Interviewer: The target is von Willebrand factor c domain-containing protein 2-like protein from Plakobranchus ocellatus, possibly just one domain of it: MRSVVYSIVILSVLSTYPSVDAVSKRINETRGCVEDGAFHPVGYVFKRSPCMTCTCKPTGKFLCYSIMCGRPRCMDFKKNSSTCCSTCPNGENCRGPDGVAVSVGSYTFSKAGVCSCPVDWAGWSAHCWCPVWPLSAILEC

The starting design is a 63-residue minibinder: DEEFDKMIEKMSPQELQEYMSKEFKEYLKNPHKMSKKEKKEFSEMMEKMLKKALEKEEEEKQQ

Co-folded model of the target and the binder:
């Protein structure tokens, strides 16, 4: 008597579960993601952090991507918690002699030569050289 | 000449560097089109500005 009752109860519990086809259909019809207890539909996009963007996939899971920040394109970059990557508040520049910044597309002059910051060099040391005449007469390089 | 000298006397070291940068950019566009006289005048102008900028930078260091 006891074993038959347990078998009936176990079978009854198992028979109340939806079929594989019914579960699959329900998932397809109500697909979405849960984030902080809130439901979001497939295709929902949010930022988990300034550098991390997440998209709700048909699987019911978020797929997240992080942006890899490159080297800052200036000497005087600023980093704050609200942005993904460092910013250049005074524009893109290179490191010149004595720590003096050289703006992209500009030149600086000293007794040691002329320094420039080509756009491809932003964030690196400035390119410095001794120009030929007529400027070489006023420089000590 | 006199007006130029008065102008650069009023300029900061940073302003002098910006002006020299602008003039050098113009020079680099077509250096071969300049006569020997024009190149000499350009060199004299740049020398005045550089000397003034170095003088003003030294004054700033002593403050």

What is the site like?

Designer: Every structure and outcome here is a computed prediction, not a laboratory measurement. Residues numbered above 100 are the target's, and lower numbers are the binder's. The site combines a strand from G105 to S110, neighbouring V114 and W129, loop residues K111, W133 and L139, and helical P134, L135 and I138. The binder's second helix lies along the strand, while its third runs from W133 towards K111.

Interviewer: How would you characterise the first round, Q17N/S21N?

Designer: Predicted binding is severely impaired. In the starting design, Q17 hydrogen-bonds to the backbone of F109, and S21 to that of Y107, against which it also packs. Shortening one and enlarging the other may spoil their reach, but the variant has no reliable placement to inspect.

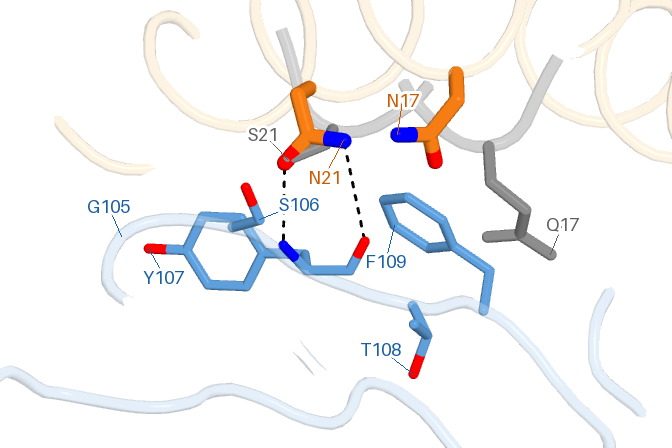
Q17N/S21N beside target residues G105 to F109, with old side chains gray, new ones orange and the target's residues blue. Only one of the repeated predictions is pictured each time, with dashes for its possible hydrogen bonds; the text goes by what most predictions agree on, which may be fewer bonds.

Interviewer: Which binds more tightly, S21N/F24L or the current lead?

Designer: The lead, still the starting design, is predicted to win by far. F24 nestles among Y107, F109, V114, W129 and L135. Leucine probably fills that hydrophobic pocket less well, though S21N could also explain why no convincing complex forms.

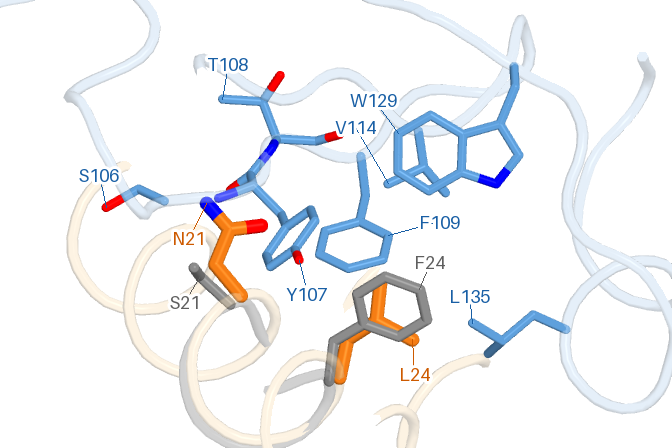
S21N/F24L with target Y107, F109, V114, W129 and L135.

Interviewer: What does F24Y/L54I do to affinity?

Designer: It lowers predicted affinity sharply, leaving the binding geometry uncertain. Tyrosine brings a hydroxyl into the greasy surroundings of F24. On the third helix, L54 rests against K111, and isoleucine branches closer to the backbone, which helices tolerate less well. Either could be responsible.

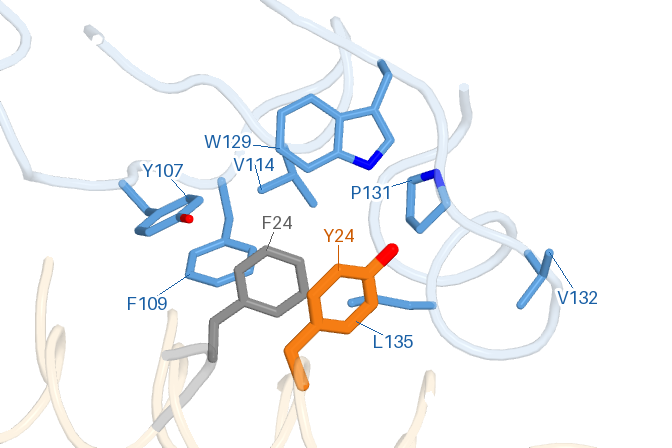
F24Y among target Y107, F109, V114, W129 and L135.

Interviewer: Does F24R/L28Y make a weaker binder?

Designer: Yes, much weaker in the prediction, with no dependable pose. Arginine would put a charge in the hydrophobic pocket, which is usually costly. Tyrosine also adds bulk where L28 leans on Y107.

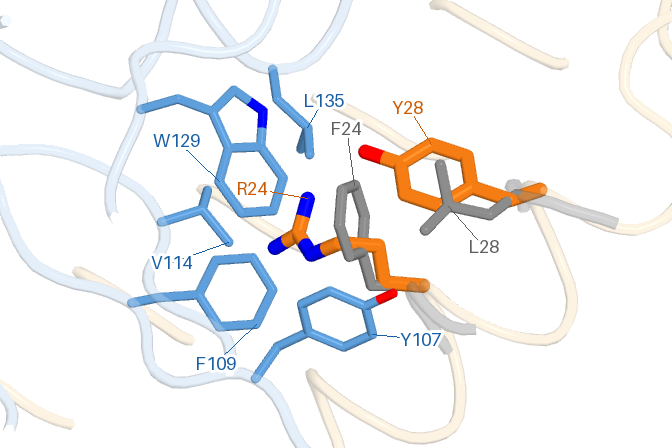
F24R/L28Y near target Y107, F109, V114, W129 and L135.

Interviewer: Verdict on Q17E/Y27F?

Designer: Strongly detrimental to predicted binding, and the binder cannot be placed with confidence. Unlike glutamine, a glutamate side chain cannot donate a hydrogen bond to the strand's backbone. Phenylalanine keeps the ring that Y27 sets against P134, so I suspect Q17E more, but the pair leaves that open.

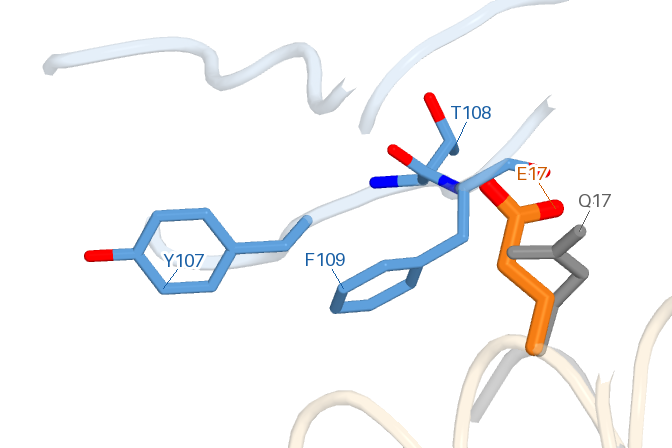
Q17E beside target Y107, T108 and F109.

Interviewer: How do you describe the outcome of H32D/S43D?

Designer: Heavily impaired binding is expected. H32 sits in a loop without lasting target contact, whereas S43, on the third helix, touches P134 and hydrogen-bonds to its backbone. Aspartate could not donate that bond to a carbonyl, although there is no trustworthy pose to confirm this as the cause.

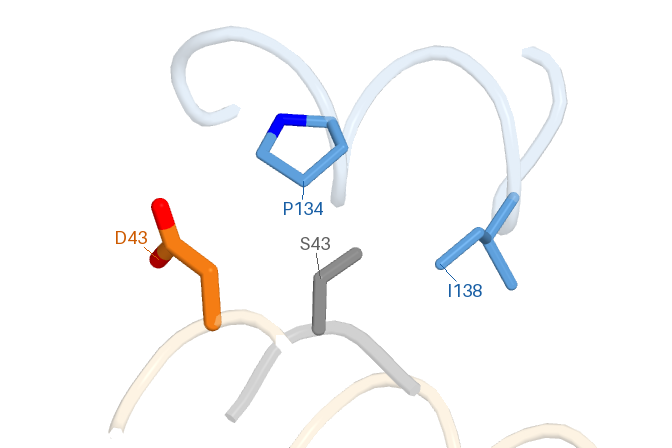
S43D with target P134 and I138.

Interviewer: Between K39L and the current lead, which holds on more tightly?

Designer: K39L is predicted to, and it becomes the lead. On the third helix, K39 lies against W133 and P134. Leucine keeps the W133 contact, while binder F42 shifts from L135 to P134. A compact, uncharged side chain plausibly suits the tryptophan, and it favors a helix too.

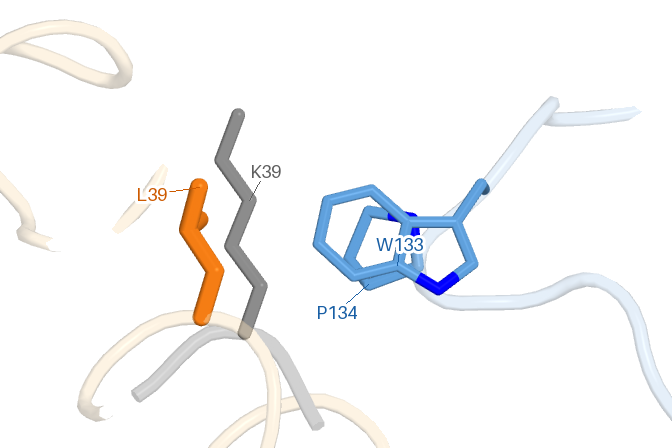
K39L beside target W133 and P134.

Interviewer: What happens to affinity with Q17A/L54M?

Designer: Computed affinity drops steeply, and no clear binding mode remains. Alanine can neither make Q17's hydrogen bond nor match its packing on F109. Methionine puts a more flexible chain against K111, so the blame may be shared.

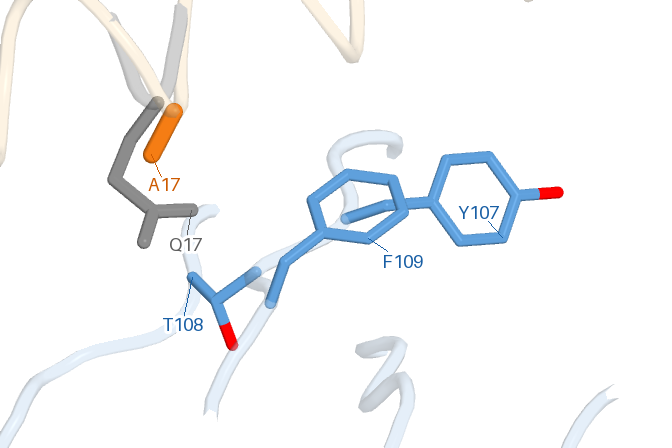
Q17A near target Y107, T108 and F109.

Interviewer: Is Q17N/S21N weakening now that L39 is present?

Designer: Yes, it is predicted to be weaker than the current lead, though this time the complex is interpretable. N21 preserves serine's contacts with Y107, but N17 loses the bond to F109 and only grazes the strand. On the third helix, F42's packing on P134, S43's bond to it and L54's contact with K111 all go, suggesting that the whole binder sits differently.

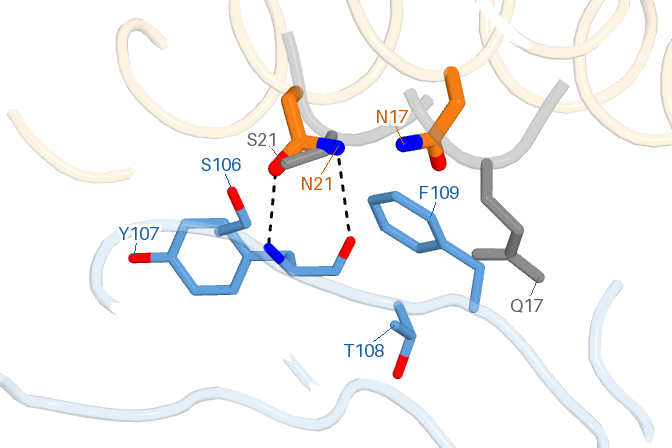
Q17N/S21N along target S106 to F109.

Interviewer: Your verdict on S21A/L50A?

Designer: Highly detrimental by prediction, with no credible pose. S21A removes the hydroxyl that bonds to Y107. L50A strips most of a third-helix side chain that bridges F109, I138 and L139. Both helices give something up.

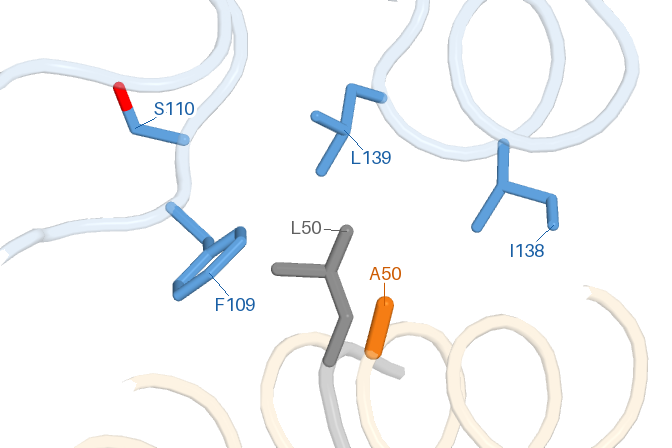
L50A with target F109, S110, I138 and L139.

Interviewer: How would you characterise S21N alone?

Designer: Modelled binding is greatly impaired, and the binder finds no settled position. This replacement therefore needs no partner to do harm. Serine probably suits the close approach to Y107's backbone. Asparagine can make the same bond, as the earlier pair shows, but perhaps only with some rearrangement.

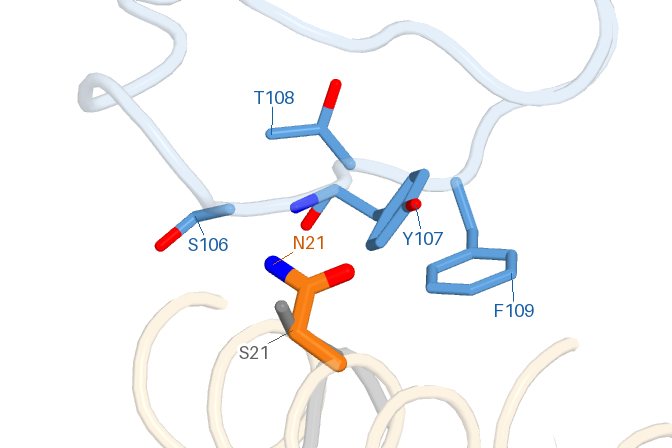
S21N beside target S106 to F109.

Interviewer: Which is tighter, L39F/M46W or the current lead?

Designer: The lead, by a wide predicted margin. L39 meets W133, and M46 fits against F109 and L135 from the third helix. Two bulky rings may overcrowd those spots, but without a reliable structure I cannot single out either.

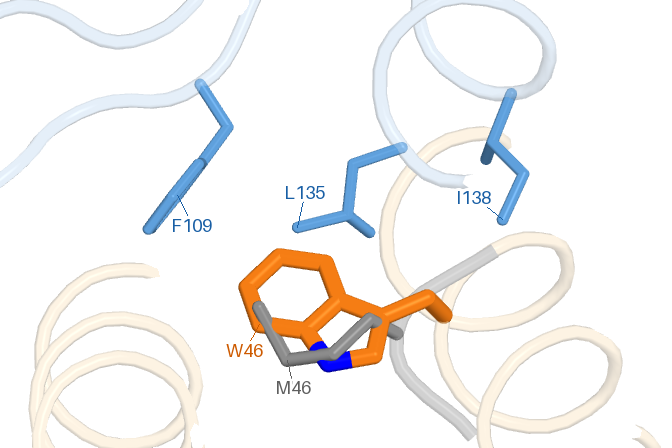
M46W with target F109, L135 and I138.

Interviewer: What does L50V do to affinity?

Designer: It greatly lowers expected affinity and leaves the pose unresolved. Valine is still hydrophobic, but it is shorter and less comfortable in a helix. Spanning F109, I138 and L139 seems to take leucine's reach.

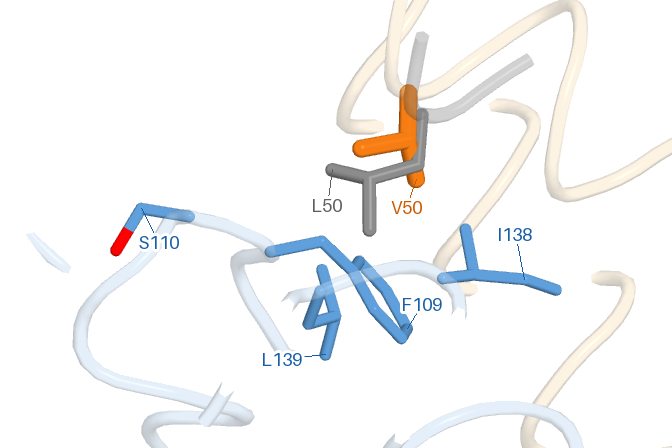
L50V near target F109, S110, I138 and L139.

Interviewer: Might E26G make the binder weaker?

Designer: Yes, weaker as modelled. Neither side chain at this second-helix position holds a target contact, yet L39 leaves W133, F42 leaves P134, and S43 loses its bond to P134. Glycine may loosen the helix and disturb how its neighbour is presented.

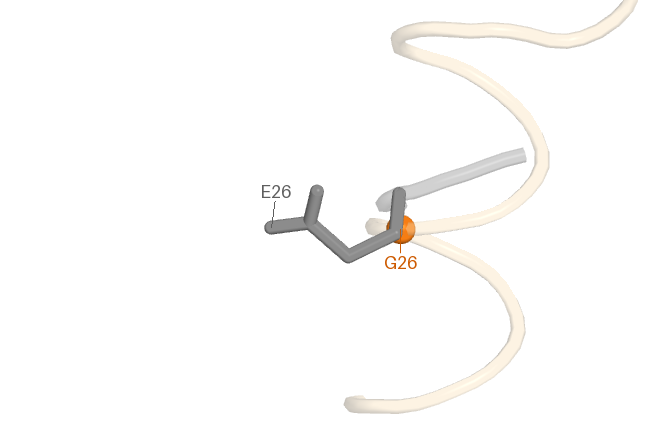
E26G, with no target residue close enough to be drawn.

Interviewer: And the verdict on Q17N/K51E?

Designer: Detrimental to predicted binding. N17 hydrogen-bonds to the backbones of both Y107 and F109, and packs on T108 instead of F109. On the third helix, E51 rests on I138, which K51 merely brushes. These contacts look reasonable and do not explain the loss.

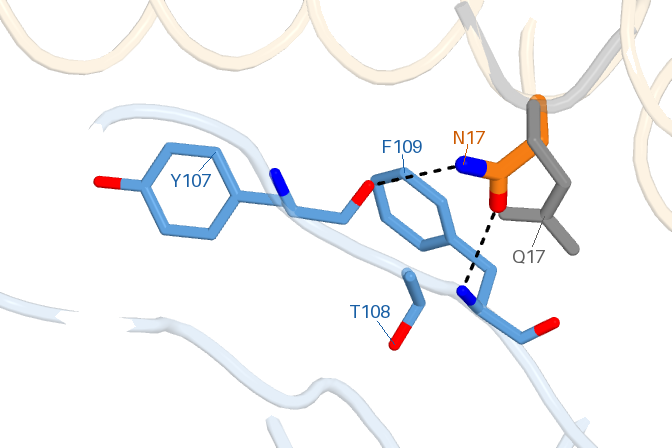
Q17N beside target Y107, T108 and F109.

Interviewer: How would you sum up K40E/K51E?

Designer: Predicted binding improves, so both replacements join L39 in the lead. Position 40 only skims W133 before and after, but E51 now forms a salt bridge with K111. The third helix resettles: L39 gains P134, F42 returns from P134 to L135, S43 stops packing on P134, and L50 trades I138 for S110. The charge pair is an attractive explanation, but K51E also appears in the previous, weaker variant, so it cannot take sole credit.

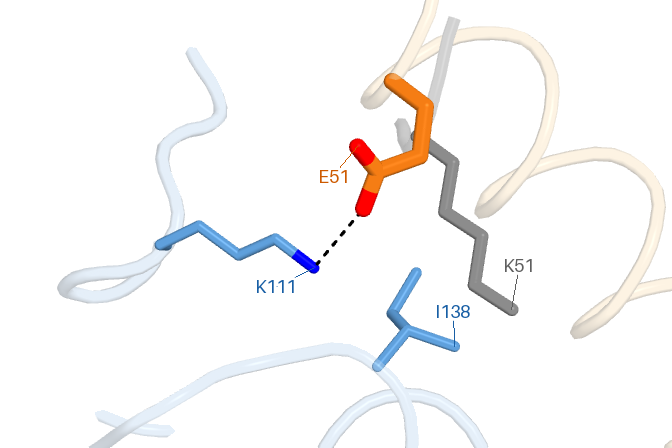
K51E with target K111 and I138.

Interviewer: Which binds more tightly now, S21N or the current lead?

Designer: The lead is predicted to be far tighter. It keeps serine's bond and packing with Y107, while the variant again lacks a convincing pose. The changes on the third helix apparently do not make room for asparagine here.

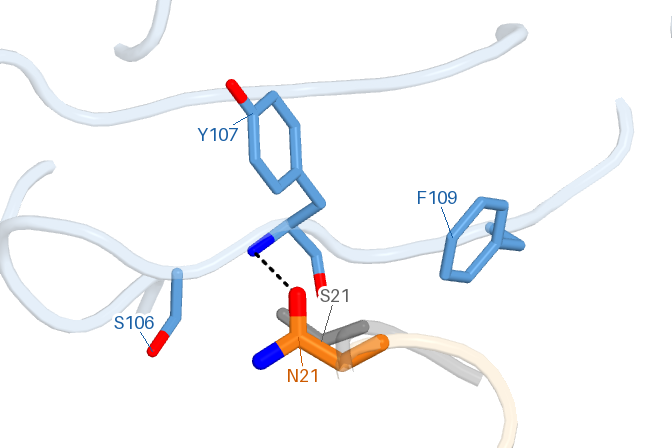
S21N near target S106, Y107 and F109.

Interviewer: What does Q17N/P31K do to affinity?

Designer: It raises predicted affinity, and both replacements are kept. Position 17 moves its backbone bond from F109 to Y107 and its packing to T108. S21 gains a hydrogen bond to S106, and binder K36 and E40 settle against W133. Position 31 makes no steady target contact either way, but removing proline may relax the end of the second helix. Since Q17N appears in weaker variants too, its value probably depends on its company.

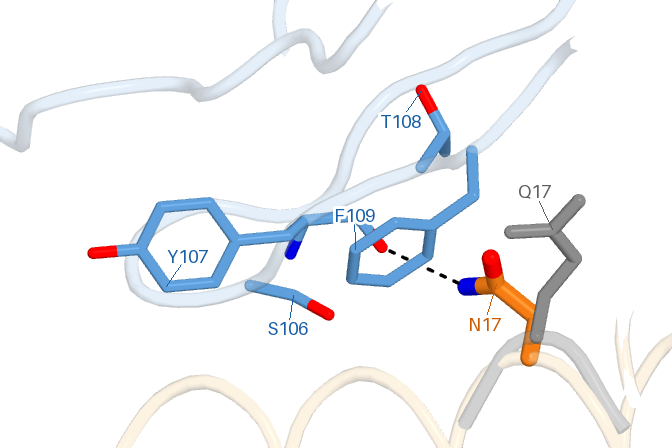
Q17N along target S106 to F109.

Interviewer: Which design is best overall?

Designer: The one carrying Q17N/P31K/K39L/K40E/K51E. It is predicted to bind far better than the start, with a confidently modelled interface. Its sequence is: DEEFDKMIEKMSPQELNEYMSKEFKEYLKNKHKMSKKELEEFSEMMEKMLEKALEKEEEEKQQ

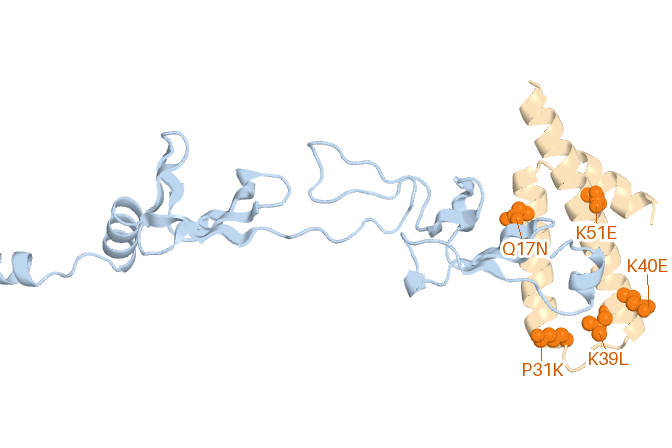
The final complex, with the target pale blue, the binder pale orange and side chains that differ from the start as orange spheres.

Interviewer: So what does this target want from a binder?

Designer: The predictions favor polar side chains along the strand's backbone and a closely fitted hydrophobic centre. On the second helix, that means a small serine at 21 for S106 and Y107, an amide at 17, and K25 bonding to G105. F24 fills the pocket around F109 and W129, supported by M20, although its replacements are only ever seen in pairs.

On the third helix, they favor leucine at 39 against W133 and P134, F42 and M46 against L135, and a full-length leucine at 50 against F109. Glutamates at 40 and 51 help as a pair, with E51 and L54 meeting K111.

The clearest things to avoid are asparagine at 21, valine at 50 and glycine at 26, even though that last position is not a target contact. With less certainty, the predictions also argue against changing F24, putting an acid at 17 or 43, and crowding 39 and 46 with large rings.